Biochemist: The target is a type II toxin-antitoxin system VapC family toxin from Thiothrix: MQHILVDTGAWYAYMDKDDPDHERVAEVLEAHYPLLLTTDFIADEALTLLRYRAGRNAAVRFGELLYSGTLCRLEYITKADQQKAWALFLKYSDHCFSFTDCTSFIVTQRLQIGTAIAIDSDFRAYGLHCLPVNP

The starting nanobody, numbered sequentially, is: QVQLQESGGGSVQAGGSLRLSCVASGSVSSIFGMDWYRQAPGKQRELVAGISRNGITNYGDFVKGRFTISRDNAKNTVYLQMDSLKPEDTAVYYCAARGRIDGIILPVYWGHGTQVTVSS

Predicted starting complex, target first:
Amino acid sequence: MQHILVDTGAWYAYMDKDDPDHERVAEVLEAHYPLLLTTDFIADEALTLLRYRAGRNAAVRFGELLYSGTLCRLEYITKADQQKAWALFLKYSDHCFSFTDCTSFIVTQRLQIGTAIAIDSDFRAYGLHCLPVNP
Amino acid sequence: QVQLQESGGGSVQAGGSLRLSCVASGSVSSIFGMDWYRQAPGKQRELVAGISRNGITNYGDFVKGRFTISRDNAKNTVYLQMDSLKPEDTAVYYCAARGRIDGIILPVYWGHGTQVTVSS
């Protein structure tokens, strides 16, 4: 089975029970939990966002779950991934893709991942099948 | 409360097979999925395989097609068929069941573990 990439916004919505997307994201993550994968760049963003928006306890909880391996597979961005992500960043000059998004796209290519769990549209615009499907 | 009971461990020669079983009892309707973990001496516990409530499965990278997780819902039992066993598969294998804690599903319930020993 192919892994499913989980983006920053999905992790945030999962870890913050008051987030308006929490239930939709939780349903999808729980249904696919054996296939979940994220990157260390996404983890950096998610930890930072949780720390500022949900509080220290939420960020620590996410980190403990992530680094223990019970939440998902943690894929590390390599030097080669970063070089390819930079090339991709330059290529899509007319999109609002972050550099982290580009590293994620490179990982999906390297690992042959076709599906992402994401809140915003960037992964869909790149061409990935995204969950949750339509509100 | 969920209780997990493992069986099927033992000693086998390299290249051999074992089938582990894990029977869940108690509040089994609250389980979101079941996993197998293993832990070798001096190493951290690692995921071997998982199966979600709706039948989605995955495996640790080291498995490389040698193991198969399956379940029998009528018996509340999850199996791990282990083929082509290698000495590096020697470990205590734990069954775990995922429950919800503060909105997150986690391996909350654990079995006692069963030893698997693979001789070269």

Structural biologist: All structures and binding effects here are model predictions, not measurements.

Biochemist: What happens with G to I at position 33, N to Y at 54 and R to K at 100 in the nanobody?

Structural biologist: G33 and N54 graze target Y33 and A31, and R100 forms a salt bridge with target E30. Predicted affinity falls sharply. Lysine keeps the bridge, but the pose shifts and binder M34 and D35 lose their hydrogen bonds to target Y33, perhaps because isoleucine crowds it.

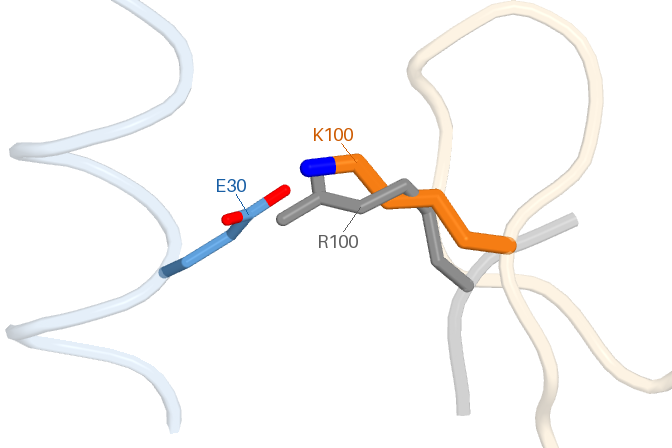
R100K beside target E30, with the old side chain gray, the new orange and target residues blue. Here and below, any dashes link polar atoms that lie close in one sampled model; some don't hold up in repeat predictions, and the text doesn't count them.

Biochemist: And R to N at 100, D to Q at 102 and G to D at 103?

Structural biologist: In CDR3, R100 pairs with target E30, D102's backbone hydrogen-bonds to target R61, and G103 has only glancing contacts. Predicted affinity drops steeply, and no reliable pose emerges. Removing a positive charge near that glutamate may contribute.

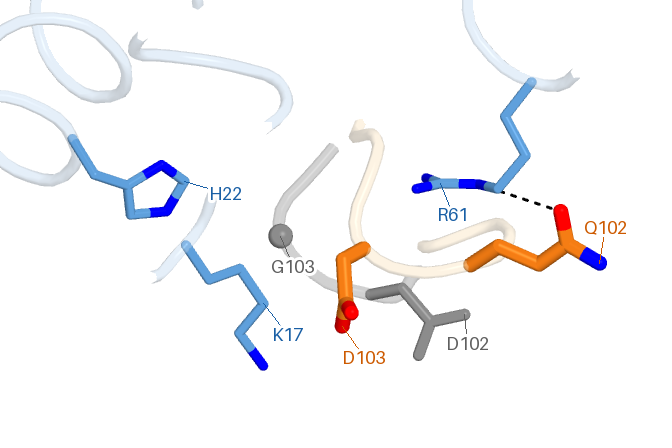
G103D and D102Q near target K17, H22 and R61.

Biochemist: How about N to V at 58, D to W at 102 and P to S at 107?

Structural biologist: N58 hydrogen-bonds to target H3 and P34's backbone, D102 bonds to target R61, and P107 rests on target T70. Predicted affinity falls. Valine still touches P34 but its side chain cannot hydrogen-bond, and the other replacements find no steady partner.

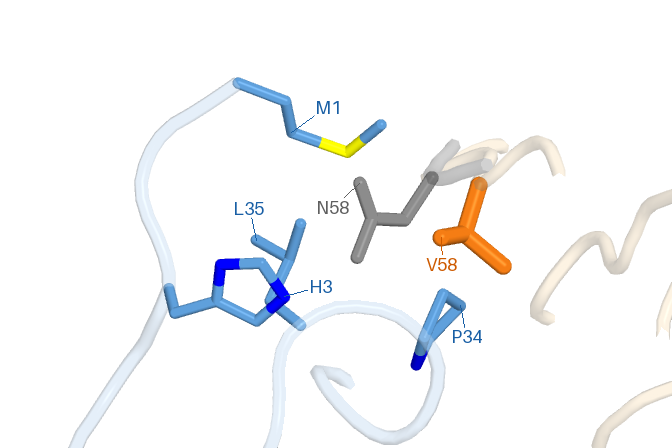
N58V near target H3, P34 and L35.

Biochemist: F to I at 32, R to M at 98 and R to N at 100?

Structural biologist: F32 skims target E30 and Y33, R98 lies against Y33 and bonds to target T70's backbone, and R100 pairs with E30. The fall in predicted affinity is large. M98 loses the T70 bond, and N100 offers E30 only a neutral hydrogen bond, both plausible costs.

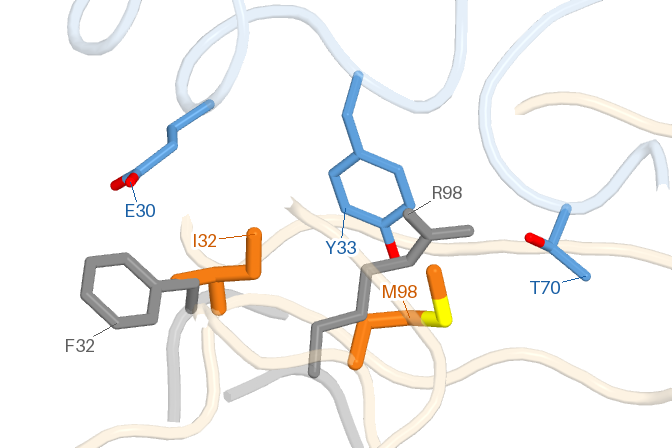
R98M and F32I near target E30, Y33 and T70.

Biochemist: S to A at 52, N to S at 54 and I to V at 104?

Structural biologist: S52 sits against target Y33 and P34, N54 brushes target A31, and I104 contacts target Y14, M15 and R61. Predicted affinity rises, making this the current lead. A52 and V104 keep their contacts, S54 hydrogen-bonds to A31's backbone, and binder D102 gains salt bridges to target K17 and R61. Smaller side chains may let the loops settle closer.

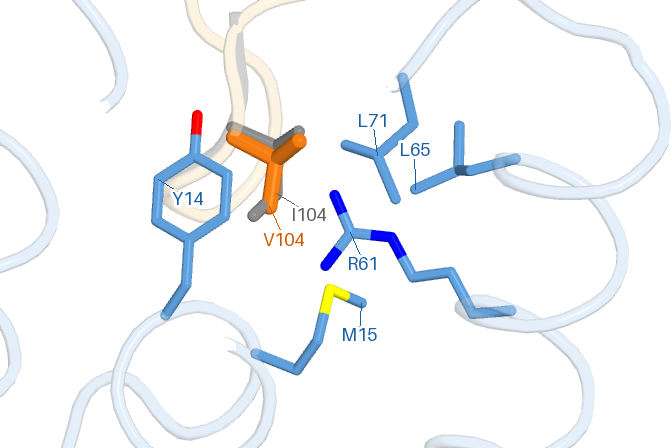
I104V near target Y14, M15 and R61.

Biochemist: V to T at 28, I to V at 56 and G to A at 99?

Structural biologist: Only I56 has steady contacts, with target H32, P34 and L35. Predicted affinity rises over the current lead, so all three changes carry forward. Valine touches the same residues and the others still make no steady contact, leaving the gain unexplained.

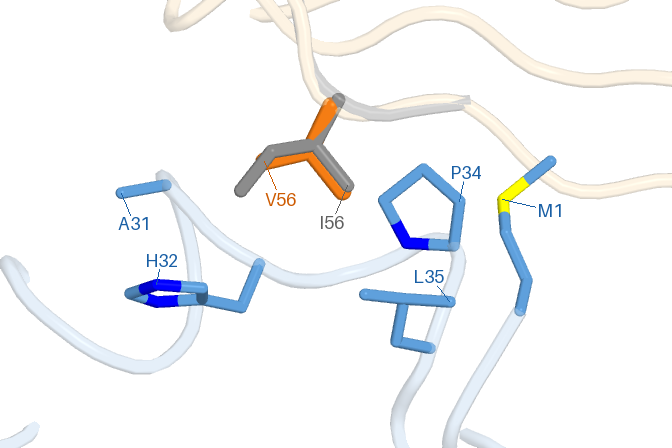
I56V near target H32, P34 and L35.

Biochemist: G to R at 33, G to T at 50 and N to D at 58?

Structural biologist: Both glycines lightly touch target Y33, while N58 bonds to target H3 and P34. Predicted affinity plunges, with no dependable pose. The glycine sites may lack room, and aspartate cannot donate hydrogen bonds as asparagine's amide does.

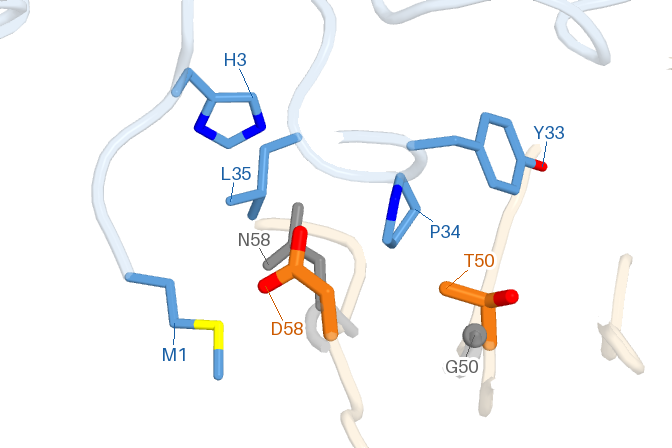
N58D and G50T near target H3, Y33 and P34.

Biochemist: M to I at 34, S to M at 54 and N to L at 58?

Structural biologist: M34's backbone bonds to target Y33, S54 to target A31, and N58 to target H3 and P34. Predicted affinity falls heavily, and the placement is uncertain. Swapping CDR2's polar side chains for greasy ones probably sacrifices hydrogen bonds.

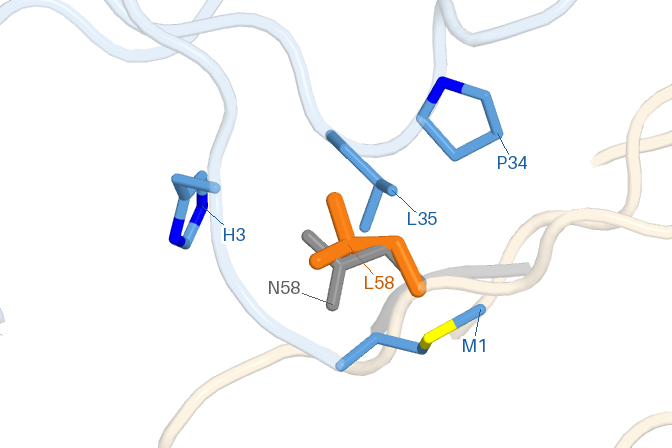
N58L near target H3, P34 and L35.

Biochemist: R to V at 100, I to P at 101 and I to S at 105?

Structural biologist: R100 pairs with target E30, I101's backbone bonds to target R61, and I105 bonds to target Y14 while touching E30 and Y33. Predicted affinity ends up far lower. Valine cannot form the salt bridge and P101 loses contact. Although S105's backbone reaches R61, binder D102 loses its bridges, suggesting a rearranged loop.

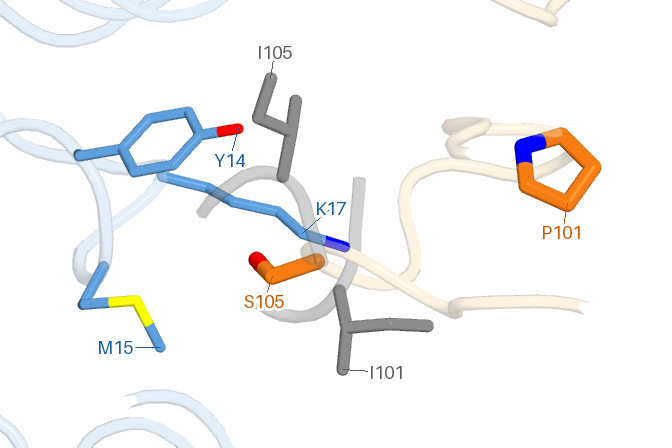
I105S and I101P near target Y14, M15 and K17.

Biochemist: T to M at 57, D to A at 102 and G to M at 103?

Structural biologist: T57 and G103 only brush the target, whereas D102 bridges target K17 and R61. There is a steep fall in predicted affinity, and no trustworthy pose. Losing the charge or glycine's flexibility could be responsible.

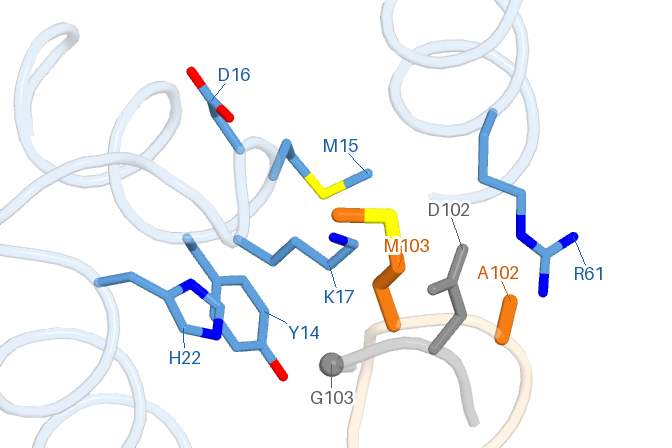
G103M and D102A near target K17, H22 and R61.

Biochemist: I to P at 51, S to Y at 54 and I to L at 105?

Structural biologist: I51's backbone bonds to target Y33, S54 to target A31, and I105 to target Y14. Predicted affinity falls sharply, without a convincing pose. Proline lacks a backbone NH and may distort CDR2, while tyrosine may be too large at 54.

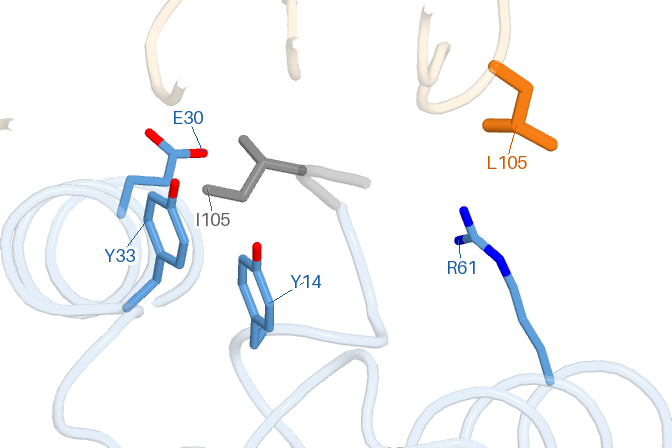
I105L near target Y14, E30 and Y33, overlaid on the earlier pose.

Biochemist: G to R at 33, D to S at 35 and L to F at 106?

Structural biologist: G33 grazes target Y33, D35 hydrogen-bonds to it, and L106 leans on target L65. Predicted affinity tumbles, and the model cannot place the binder confidently. Arginine could crowd Y33, and serine may be too short to reach it.

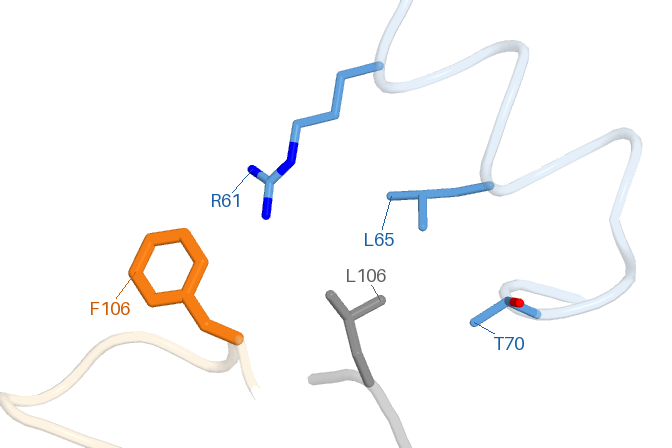
L106F near target R61, L65 and T70, overlaid on the earlier pose.

Biochemist: D to Y at 35, A to G at 52 and G to E at 103?

Structural biologist: D35 and A52 both contact target Y33, and G103 skims target K17 and its neighbours. Predicted affinity falls a long way. E103 bridges to K17 and Y35 bonds to target E30's backbone, but the pose shifts and binder M34, I51 and S54 lose their hydrogen bonds. The new contacts apparently cannot compensate.

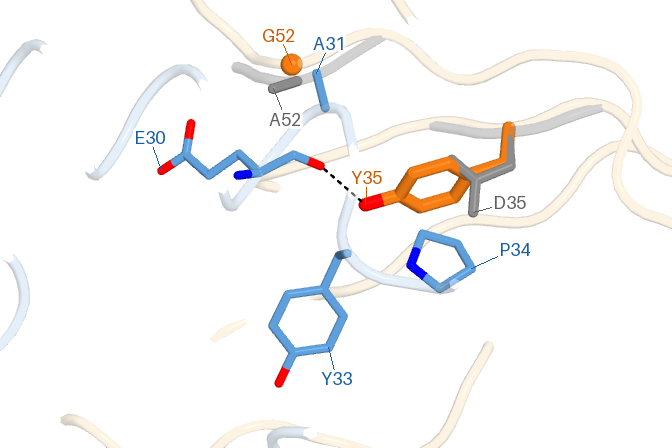
D35Y and A52G near target E30, A31, Y33 and P34.

Biochemist: R to K at 100, G to M at 103 and I to K at 105?

Structural biologist: R100 pairs with target E30, G103 makes little contact, and I105 touches target Y14, E30 and Y33. Predicted affinity is much reduced. K100 keeps the bridge and M103 meets target K17 and H22, but K105 has no steady partner. A charge may suit that partly aromatic surface poorly.

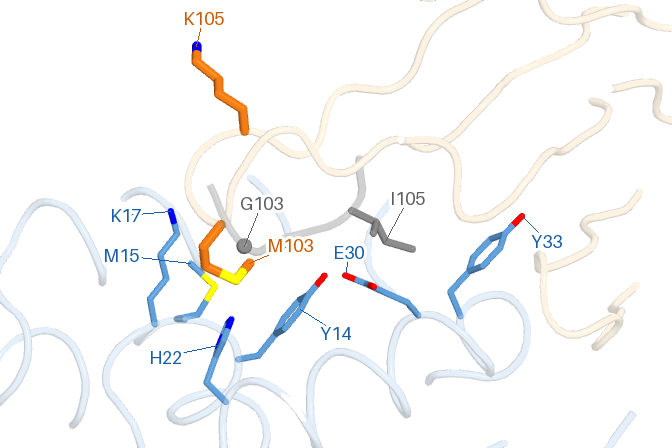
G103M and I105K near target Y14, K17, H22 and Y33.

Biochemist: F to L at 32, R to W at 100 and L to Y at 106?

Structural biologist: F32 and R100 both contact target E30, and L106 touches target L65. Predicted affinity drops severely, leaving no credible pose. Tryptophan cannot replace the salt bridge, and the added rings may not fit.

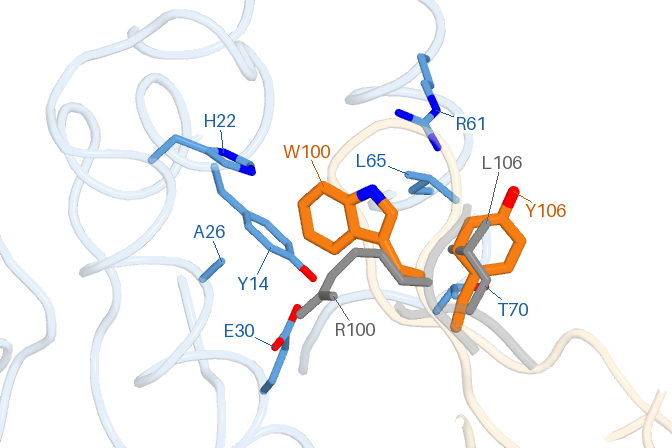
R100W and L106Y near target E30 and L65, overlaid on the earlier pose.

Biochemist: S to A at 54, R to F at 100 and L to W at 106?

Structural biologist: S54 bonds to target A31, R100 pairs with target E30, and L106 rests on target L65. Predicted affinity falls markedly. W106 spreads across target Y14, Y33, L65 and L71, but the A31 bond and E30 bridge vanish, which likely outweighs the extra packing.

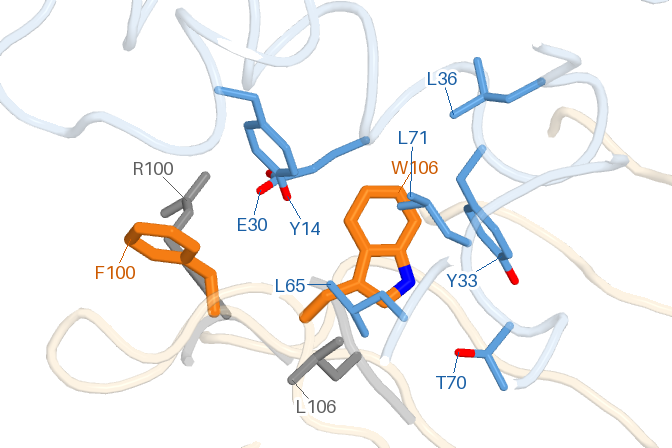
L106W and R100F near target Y14, E30, Y33 and L65.

Biochemist: S to T at 30, I to P at 105 and V to I at 108?

Structural biologist: S30 and V108 have no steady contacts, while I105 bonds to target Y14 and touches E30 and Y33. Predicted affinity rises, and this becomes the current lead. P105 nestles against target Y14 and M15, I108 reaches target T70, and binder R100 gains a bond to target H22. Proline may stiffen CDR3 usefully, though no change is tested alone and some contacts disappear, including binder D102's bridge to target K17.

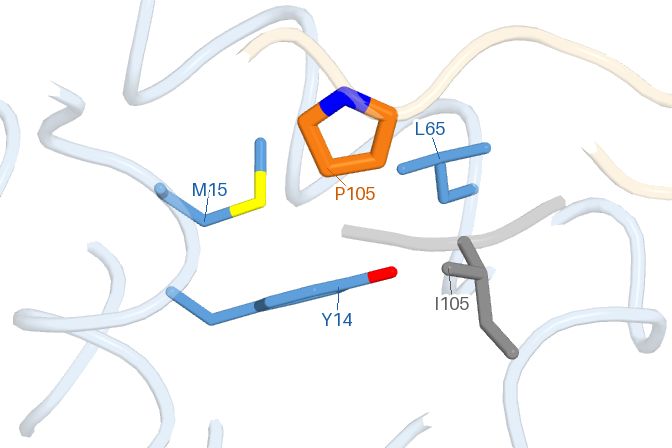
I105P near target Y14, M15 and L65.

Biochemist: A to M at 52, L to W at 106 and I to Q at 108?

Structural biologist: A52 fits against target A31, Y33 and P34, L106 now just grazes target L65, and I108 contacts target T70. Predicted affinity falls steeply, with no reliable pose. Methionine may overfill alanine's snug site.

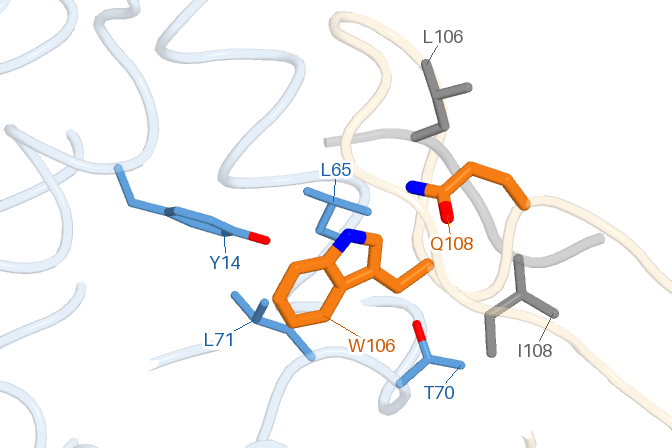
L106W and I108Q near target Y14, L65 and T70, overlaid on the earlier pose.

Biochemist: Which design comes out best?

Structural biologist: The current lead, with a confident pose and predicted affinity far above the start. It carries T28, T30, A52, S54, V56, A99, V104, P105 and I108: QVQLQESGGGSVQAGGSLRLSCVASGSTSTIFGMDWYRQAPGKQRELVAGIARSGVTNYGDFVKGRFTISRDNAKNTVYLQMDSLKPEDTAVYYCAARARIDGVPLPIYWGHGTQVTVSS

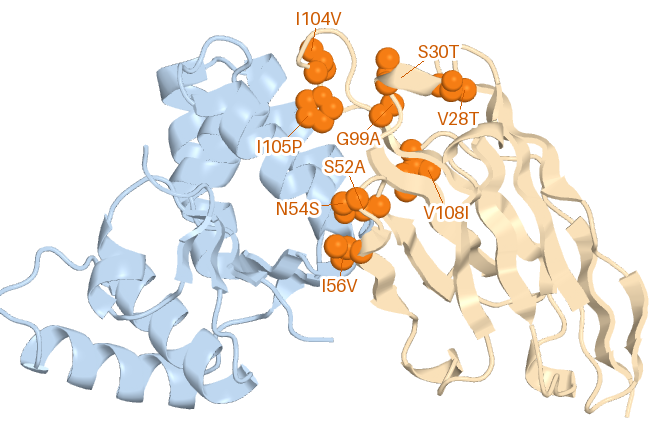
The final complex, target pale blue and binder pale orange, with changed side chains as orange spheres.

Biochemist: What does this target want from a binder?

Structural biologist: The predictions favor enclosing target Y33 with binder F32, D35, R98 and the backbones of M34 and I51. CDR2 suits compact residues along target A31 to L35: alanine at 52, valine at 56, and hydrogen-bonding serine at 54 and asparagine at 58. In CDR3, they favor arginine at 100 for target E23 and E30, glycine at 103, and nonpolar V104, P105 and I108 against target R61, Y14, M15 and T70.

They disfavor bulk at binder positions 33, 52 and 54, aromatics at 106, and replacing R100 or N58. Since changes always come in groups, each of these preferences remains an inference.